A lysine near the N-terminus stands out in this site on hemerythrin from Varunaivibrio sulfuroxidans: the starting antibody Fv surrounds it with glutamates and a tryptophan. The rest of the site spans the neighboring N-terminal residues and several helices.

Target sequence: MGWKAKYTTGITLLDDEHKELLELVNTLISALESPNEGAATHAHVIDGYRKVHDHIVAHFADEERLMHNIGFPDVTEHITQHEALRQELEQLGKMIKEGRTPENWEPLASMLNVWVLRHIMSHDVKIRTYLHRSPS

Starting heavy and light variable domains: VH: QVQLKQSGAELMKPGASVKISCKATGYTFTNIWIEWVKQRPGHGLEWIGEIDPLTGYANYNEKFKGKATLTADTSSNTAYMQLSSLTSEDSAVYYCAREPDIEETENGDPTLKFWGQGTSVTVSS VL: DIQLTQSPASLSASVGETVTITCRASGNINRVLAWYQQKQGKSPQLLVYNANLLLDGVPSRFSGSGSGTQYSLKINSLQPEDFGNYYCQHSYDDRETFGGGTKLELK

Computed backbone of the complex, before any changes:
């Protein structure tokens, strides 16, 4: 997926990390969709998954620290949602490691797109809403 | 429960302007962008643009810049589209639509699930 | 801007037949593609998103597939309620576009 204005949180650190996440996910999806001949190896796909995973772990830590620093009221709820998303990503990782067939790779690529949007749009947009509220 | 209710049909003269409303109910209006789509017989569906009700920022298809103006009123939970300098090519059905909140669907859905009923605009020749 | 070329523009078929509609993108949209059904006088209705994910309540006789620049919607065993117009759409970036549409008519 390319960048869209609706993904903007208004916080440069998070927006830069979200843009990098999109690039990593797009690269992984392209590797999943490559033809068998001349395509990325299974090891290349696993490496792409590890890059996404490592990025999201660091990114969630940055988000949680930032929410605490700005006094965001629902930090505990957001942390719970991060754990649920990380578990979904780990389930996708298991499916990627189980092997590669056309039937397996097409659903995985779609799930990665859904997963990325779930993170950016459903959870981080609340930070934007909080920042636009009237000062106390 | 999510509903987008649009204003009624409009019969307009060339050169006039028209403002179409889209009233949102069943969700927090400022959480989701409202998108607008044109449908002209023989031309299919055309994406016009989108508006963030929270900030009032609008993003337009280049084809519709200068033709369409998107606004939102958070006090009435209503999005608006104004069409200016009407011609017969503006005769169409216009829809407002939104994506689901990703928390509202098990798999996440980044596409237009909720549509208004449409507003017919007819520009006399 | 990424353009979508949808084919065929129209298609006649009988109840019980299987049909396939195609959507070609002028650039890679990484499977960020949706399919809509529109019956006369009604709003478009989402069927498929992310190329192959069916919206809840959509009959399993509908299936989407594709990657990169080539996508399709397949309807197995057509039912009377399946006749109408079909549109593909990408939302890969802020320059969203629709395909030209396919009219599916009863033969």
């Amino acid at each position: 997926m390319g960048w869209k204005a609706k993904y903007t949180t208004g916080i440069t650190l998070l927006d830069d990390e979200h843009k990098e996440l999109l690039e990593l996910v797009n690269t992984l999806i392209s590797a999943l969709e490559s033809p068998n001949e001349g395509a990325a190896t299974h090891a290349h796909v696993i490496d792409g998954y590890r890059k996404v995973h490592d990025h999201i772990v660091a990114h969630f830590a940055d988000e949680e620290r930032l929410m605490h620093n700005i006094g965001f009221p629902d930090v505990t709820e957001h942390i719970t949602q991060h754990e649920a998303l990380r578990q979904e990503l780990e389930q996708l990782g298991k499916m990627i490691k189980e092997g590669r067939t056309p039937e397996n790779w097409e659903p995985l690529a779609s799930m990665l797109n859904v997963w990325v949007l779930r993170h950016i749009m459903s959870h981080d947009v609340k930070i934007r809403t909080y920042l636009h509220r009237s000062p106390s | 429960q999510v509903q987008l209710k649009q204003s009624g049909a409009e019969l307009m003269k060339p050169g006039a302007s028209v403002k179409i409303s889209c009233k949102a109910t069943g969700y927090t209006f400022t959480n989701i962008w409202i998108e607008w789509v044109k449908q002209r017989p023989g031309h299919g569906l055309e994406w016009i643009g989108e508006i963030d009700p929270l900030t009032g920022y609008a993003n337009y298809n280049e084809k519709f810049k200068g033709k369409a103006t998107l606004t939102a009123d958070t006090s009435s939970n209503t999005a608006y589209m104004q069409l200016s300098s009407l011609t017969s090519e503006d005769s169409a059905v216009y829809y407002c639509a939104r994506e689901p909140d990703i928390e509202e669907t098990e798999n996440g859905d980044p596409t237009l699930k909720f549509w208004g009923q449409g507003t017919s605009v007819t520009v006399s020749s | 801007d990424i353009q979508l070329t949808q084919s065929p523009a129209s298609l006649s078929a009988s109840v019980g037949e299987t049909v396939t509609i195609t959507c070609r993108a002028s650039g890679n949209i990484n499977r960020v593609l949706a399919w809509y059904q529109q019956k006369q006088g009604k709003s478009p209705q989402l069927l498929v998103y992310n190329a192959n994910l069916l919206l809840d309540g959509v009959p399993s006789r509908f299936s989407g597939s594709g990657s990169g620049t080539q996508y399709s919607l397949k309807i197995n065993s057509l039912q009377p309620e399946d006749f109408g117009n079909y549109y593909c759409q990408h939302s890969y970036d802020d320059r969203e576009t629709f395909g030209g549409g396919t009219k599916l008519e009863l033969k």

Every structure and binding outcome here is a computed prediction, not a measurement. Numbering is sequential along each chain, and each trial is compared with the incumbent, the best design so far.

## Trial 1: heavy 52 and light 31

The mutations are D to S at heavy position 52 and R to T at light position 31. Heavy D52 forms a salt bridge with target R128. Light R31 pairs with target E33 and E106 and hydrogen bonds to S110.

With these mutations, the predicted complex seems far more loosely bound. No reliable binding geometry emerges. Both replacements are short and neutral, so lost charge pairing is a plausible cause.

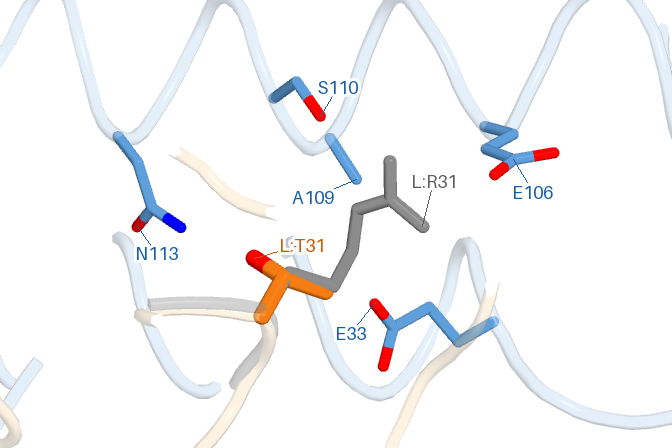
Light R31T near target E33, E106 and S110, with the variant overlaid on the earlier pose (old side chain gray, new one orange, target residues blue). Here and below, any dashes link polar atoms that lie close in one sampled model; the text counts only contacts that most of the models share.

## Trial 2: the third loops of both chains

The heavy chain takes D to Q at position 101, E to Y at 106 and P to V at 110, and the light chain D to W at 93. Heavy D101 has no stable contact, the heavy E106 backbone bonds to target R118, and heavy P110 rests on L117. Light D93 grazes target W3 and K4.

This variant is predicted to bind much less avidly than the incumbent. Its placement is too uncertain to read contacts from. Removing acids beside a basic surface, adding bulk or losing proline's rigidity could each contribute.

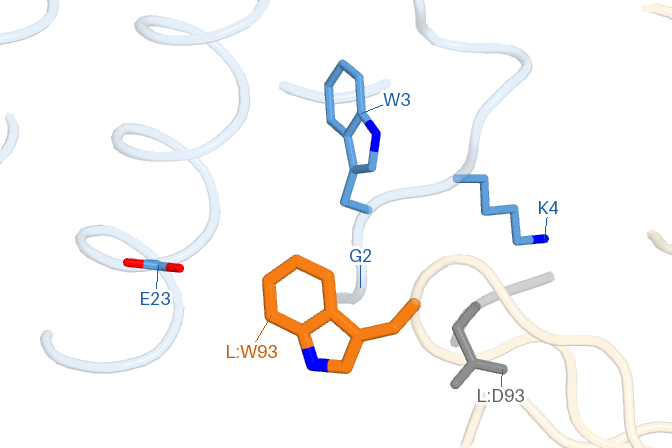
Light D93W with target G2, W3, K4 and E23.

## Trial 3: heavy 102 and light 92

Here I goes to L at heavy position 102 and Y to L at light position 92. Heavy I102 lies against target L117, R118 and S122. Light Y92 covers target M1 and G2, with a backbone-to-backbone hydrogen bond to G2.

Honestly, this mutant looks like a step backward in predicted binding. Heavy L102 additionally reaches target M121, while light L92 keeps the backbone bond but stops packing on G2. Heavy E106 loses target R118, and light E96 loses its salt bridge to K4. These losses may outweigh the added hydrophobic contact.

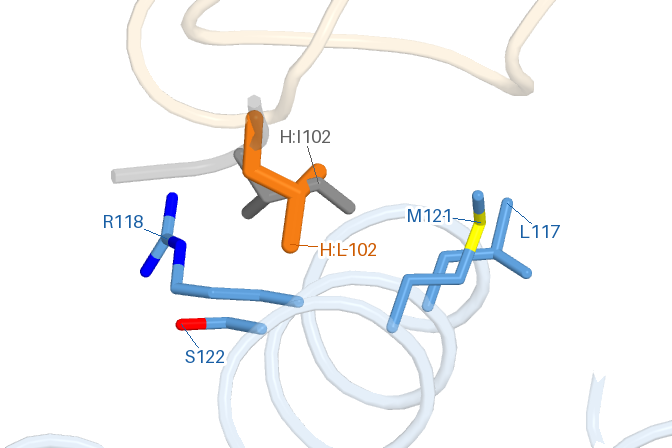
Heavy I102L with target L117, R118, M121 and S122.

## Trial 4: heavy 101 and light 94

The mutations are D to N at heavy position 101 and D to Y at light position 94. Heavy D101 has no regular partner, whereas light D94 packs against target K4 and hydrogen bonds to the A5 backbone.

With this pair, the modelled complex seems more loosely bound. Heavy N101 remains unengaged, and light Y94 only brushes target W3 and K4. Heavy E103 also loses its salt bridge to target K126. A small polar group probably fits beside the A5 backbone better than a ring does.

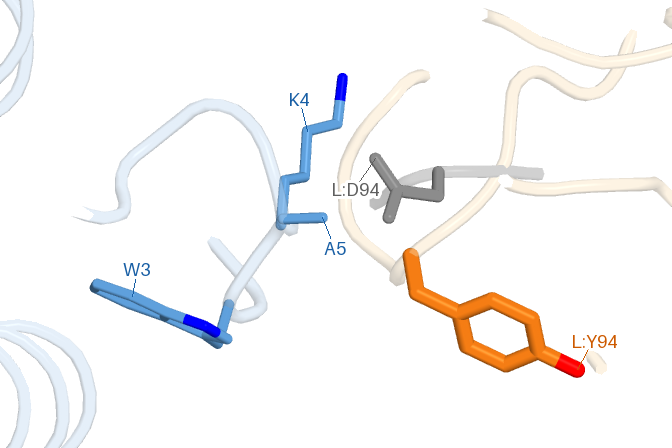
Light D94Y with target W3, K4 and A5.

## Trial 5: heavy 33, 52 and 107, light 53

The heavy chain takes W to F at position 33, D to A at 52 and N to S at 107, and the light chain L to Q at 53. Heavy W33 packs against target A5 and K6, heavy D52 pairs with R128, and heavy N107 skims V114 and R118. Light L53 rests on target S110.

The variant is expected to bind far less avidly than the incumbent. It has no dependable pose. A smaller ring over target K6 and the missing acid opposite R128 are both reasonable suspects.

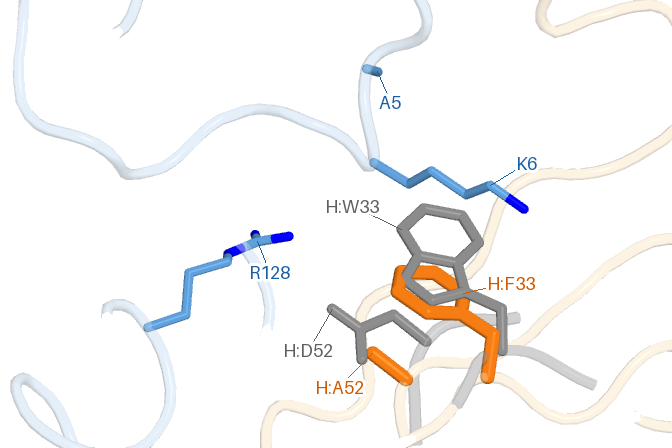
Heavy W33F and D52A with target A5, K6 and R128.

## Trial 6: light 92 and 94

The light chain takes Y to W at position 92 and D to Y at 94. The original residues hold the target's N-terminus, light Y92 at M1 and G2 and light D94 at K4 and A5.

This mutant looks like a large step backward in predicted affinity. No convincing pose is found. Enlarging both side chains may crowd a loop that must approach the target backbone closely.

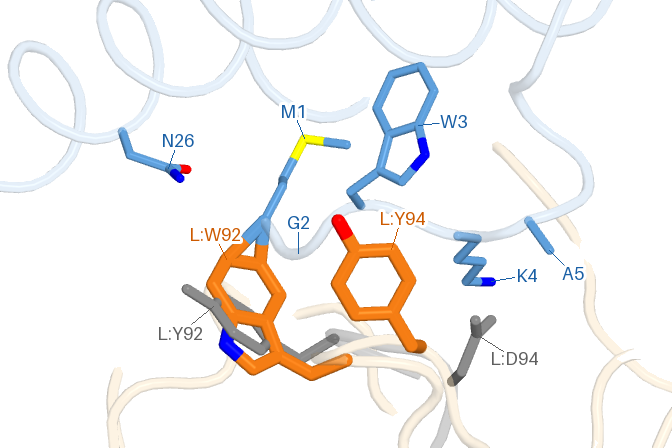
Light Y92W and D94Y with target M1 through A5 and N26.

## Trial 7: heavy 31 and 107

The heavy chain takes N to D at position 31 and N to I at 107. Both asparagines are marginal, with heavy N31 near target T129 and heavy N107 near V114 and R118.

With these mutations, the predicted complex seems more tightly bound, and the variant becomes the incumbent. Heavy D31 packs against target V125, while heavy I107 only skirts V114, L117 and R118. Heavy I102 and E106 lose their contacts with target R118, and heavy T55 its packing on H132. The contacts do not readily explain the gain, though extra negative charge may suit this basic helix.

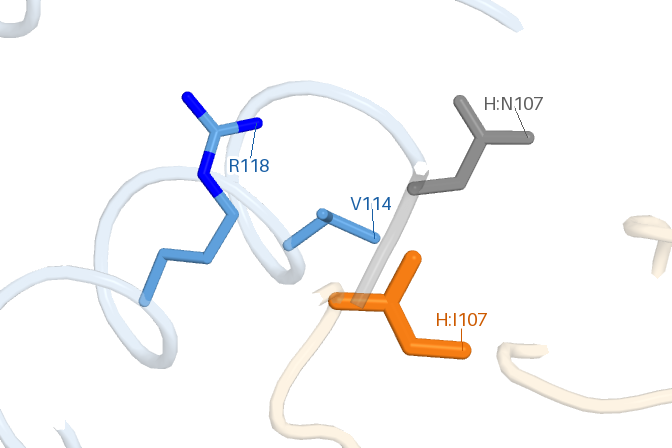
Heavy N107I with target V114 and R118, the earlier binder overlaid on the new pose.

## Trial 8: heavy 102, 107 and 108, light 53

The heavy chain takes I to V at position 102, I back to N at 107 and G to P at 108, and the light chain L to M at 53. Heavy I102 now has no persistent contact, heavy I107 and G108 graze the area around target L117, and light L53 rests on S110.

This variant is predicted to bind more avidly than the incumbent, and all four mutations carry forward. Heavy V102 packs against target M121 and S122, heavy N107 against V114, and heavy P108 against L117 and R118. Light M53 spans target S110 and V114. Elsewhere, heavy E99 gains a salt bridge to target K4, and light Y92 a hydrogen bond to N26.

Better coverage of the hydrophobic helix face is the likely reason, perhaps helped by proline stiffening the loop. No single mutation can take the credit.

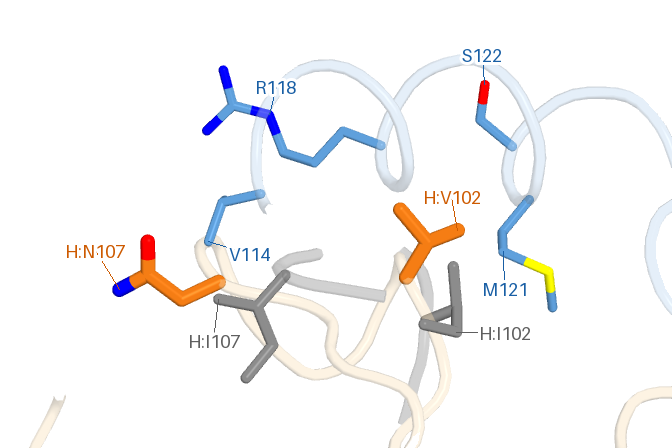
Heavy I102V and I107N with target V114, R118, M121 and S122.

## Trial 9: heavy 109 and 113

The heavy chain takes D to N at position 109 and K to Q at 113. Heavy D109 lies at the edge of target L117, and heavy K113 has no lasting contact.

The mutant looks like an improvement in modelled binding and becomes the incumbent. Contacts are essentially unchanged and offer no explanation. Neutralizing these opposite charges might affect the loop's shape or the cost of shedding water.

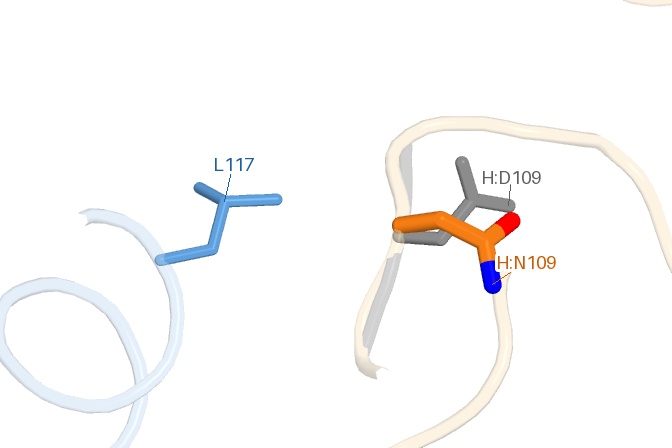
Heavy D109N with target L117.

## Trial 10: heavy 55 and 108

The heavy chain takes T to Y at position 55 and P to Q at 108. Heavy T55 brushes target R128 and H132, while heavy P108 sits on L117 and R118.

With this pair, the computed complex seems much more loosely bound. Heavy Y55 packs against target R128 and H132 and bonds to the R128 backbone, but heavy Q108 only grazes V114. Heavy L54 loses its backbone bond to target H132, heavy N107 its packing on V114, and heavy E99 its bridge to K4. The tyrosine's new contacts apparently cannot offset the disruption.

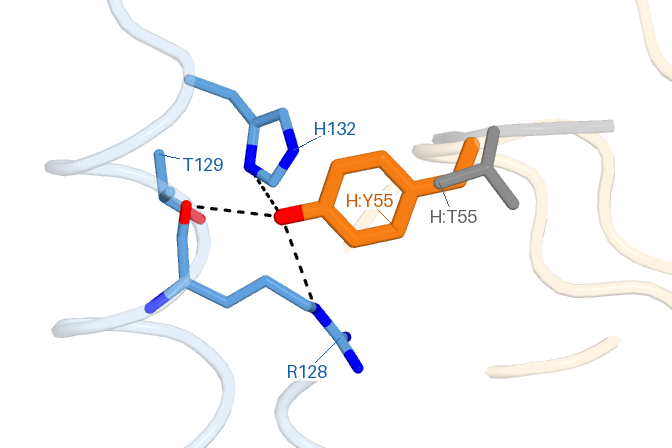
Heavy T55Y with target R128, T129 and H132.

## Trial 11: heavy 108 and light 31

The mutations are P to A at heavy position 108 and R to S at light position 31. Heavy P108 covers target L117 and R118. Light R31 packs on target E33, forms a salt bridge with E106 and bonds to S110.

The variant is expected to bind less avidly than the incumbent. Heavy A108 makes only glancing contact, and light S31 retains just a hydrogen bond to target E33. As with glutamine in trial 10, heavy N107 comes off target V114, suggesting that the proline positions its neighbor. The lost salt bridge may matter too.

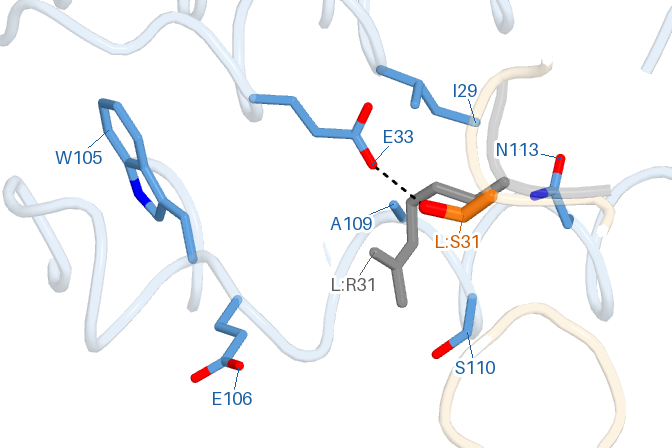
Light R31S with nearby target residues including E33, E106 and S110.

## Trial 12: heavy 99 and light 50

Here E goes to G at heavy position 99 and N to S at light position 50. Heavy E99 forms salt bridges with target K4 and K6, and light N50 bonds to S110 through its own backbone.

Honestly, the prediction makes this mutant look like a major step backward. Light S50 preserves the backbone bond, while heavy G99 has no stable contact and light M53 slips off target V114. Removing an acid shared by the lysines is the likelier cause.

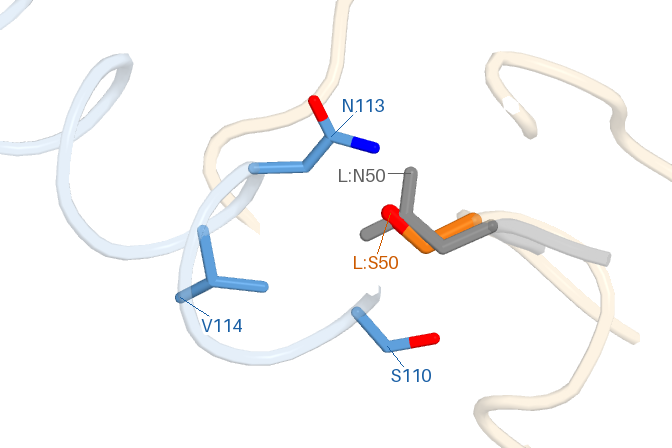
Light N50S with target S110, N113 and V114.

## Trial 13: light 30 and 91

The light chain takes N to H at position 30 and S to D at 91. Light N30 hydrogen bonds to target S30 and the N26 backbone, and through its own backbone to N113. The light S91 backbone bonds to target K4.

With these mutations, the predicted complex seems more loosely bound. Light H30 loses the bond to the target N26 backbone, and light D91 trades its backbone bond for a salt bridge with K4. That lysine already has acidic partners, so another may add little.

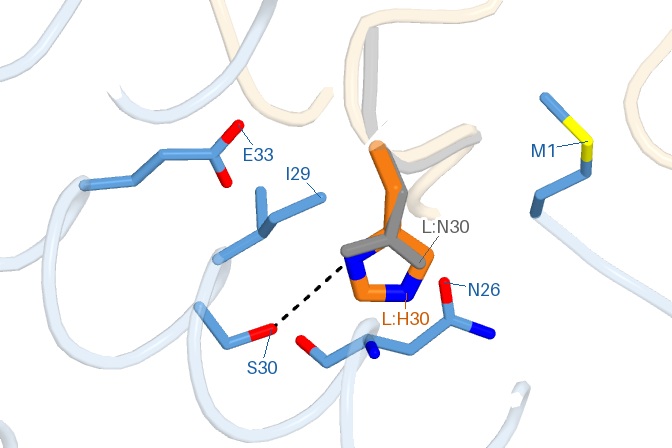
Light N30H with target M1, N26, I29, S30 and E33.

## Trial 14: heavy 54 and 99, light 92 and 94

The heavy chain takes L to R at position 54 and E to S at 99, and the light chain Y to H at 92 and D to N at 94. Heavy L54 contacts target H132, and heavy E99 bridges K4 and K6. Light Y92 engages target M1, G2 and N26, and light D94 holds K4 and A5.

This variant is predicted to bind far less avidly than the incumbent. Light N94 keeps the bond to target A5, but the other replacements make only faint contact, and heavy D52 loses target R128. Adding arginine while removing acids probably suits this positively charged surface poorly.

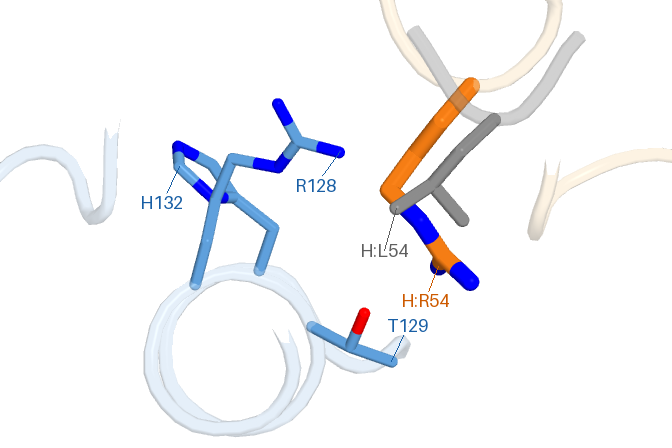
Heavy L54R with target R128, T129 and H132.

## Trial 15: heavy 52, 57 and 109, light 92

The heavy chain takes D to T at position 52, Y to F at 57 and N to V at 109, and the light chain Y to F at 92. Heavy D52 pairs with target R128, heavy Y57 skims A5, and heavy N109 skims L117. Light Y92 covers target M1 and G2 and bonds to N26.

The mutant looks like a step backward in expected affinity. Heavy V109 packs against target L117 and heavy F57 stays marginal, but heavy T52 has no salt bridge. Light F92 retains the N-terminal contacts yet, lacking a hydroxyl, loses target N26. The added packing seems not to repay the polar losses.

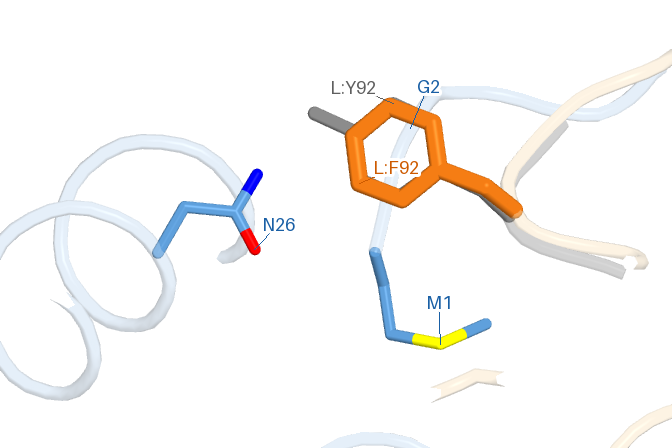
Light Y92F with target M1, G2 and N26.

## What the predictions favor

The best design comes from trial 9, with a confidently modelled interface and much stronger predicted binding than the start. It carries heavy N31D, I102V, G108P, D109N and K113Q, plus light L53M.

Its sequences: VH: QVQLKQSGAELMKPGASVKISCKATGYTFTDIWIEWVKQRPGHGLEWIGEIDPLTGYANYNEKFKGKATLTADTSSNTAYMQLSSLTSEDSAVYYCAREPDVEETENPNPTLQFWGQGTSVTVSS VL: DIQLTQSPASLSASVGETVTITCRASGNINRVLAWYQQKQGKSPQLLVYNANMLLDGVPSRFSGSGSGTQYSLKINSLQPEDFGNYYCQHSYDDRETFGGGTKLELK

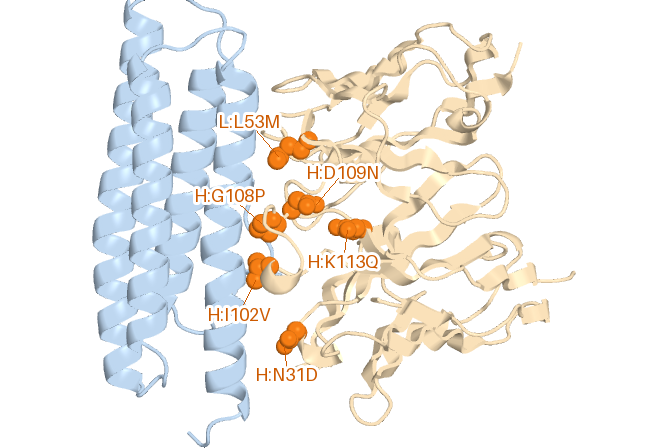
The final complex, target pale blue and binder pale orange, with side chains that differ from the start as orange spheres.

Since mutations come in groups, preferences at single positions remain inferences. The predictions favor acids facing the target's basic residues: heavy E35, E50 and E99 around K6, heavy E99 and light E96 at K4, and heavy D52 at R128. Heavy W33 adds a broad ring against target A5 and K6, and light R31 supplies a long positive side chain for target E106.

The target's hydrophobic patch of V114, L117 and M121 appears to suit compact heavy V102, P108 and P110, with heavy N107 and flexible light M53 alongside. Around the target's N-terminus and N26, the predictions favor tyrosine's ring and hydroxyl at light 92 and small polar side chains at light 30 and 94.

They disfavor removing established salt bridges, replacing the proline at heavy 108, putting arginine at heavy 54, and crowding light positions 92 to 94 with larger rings.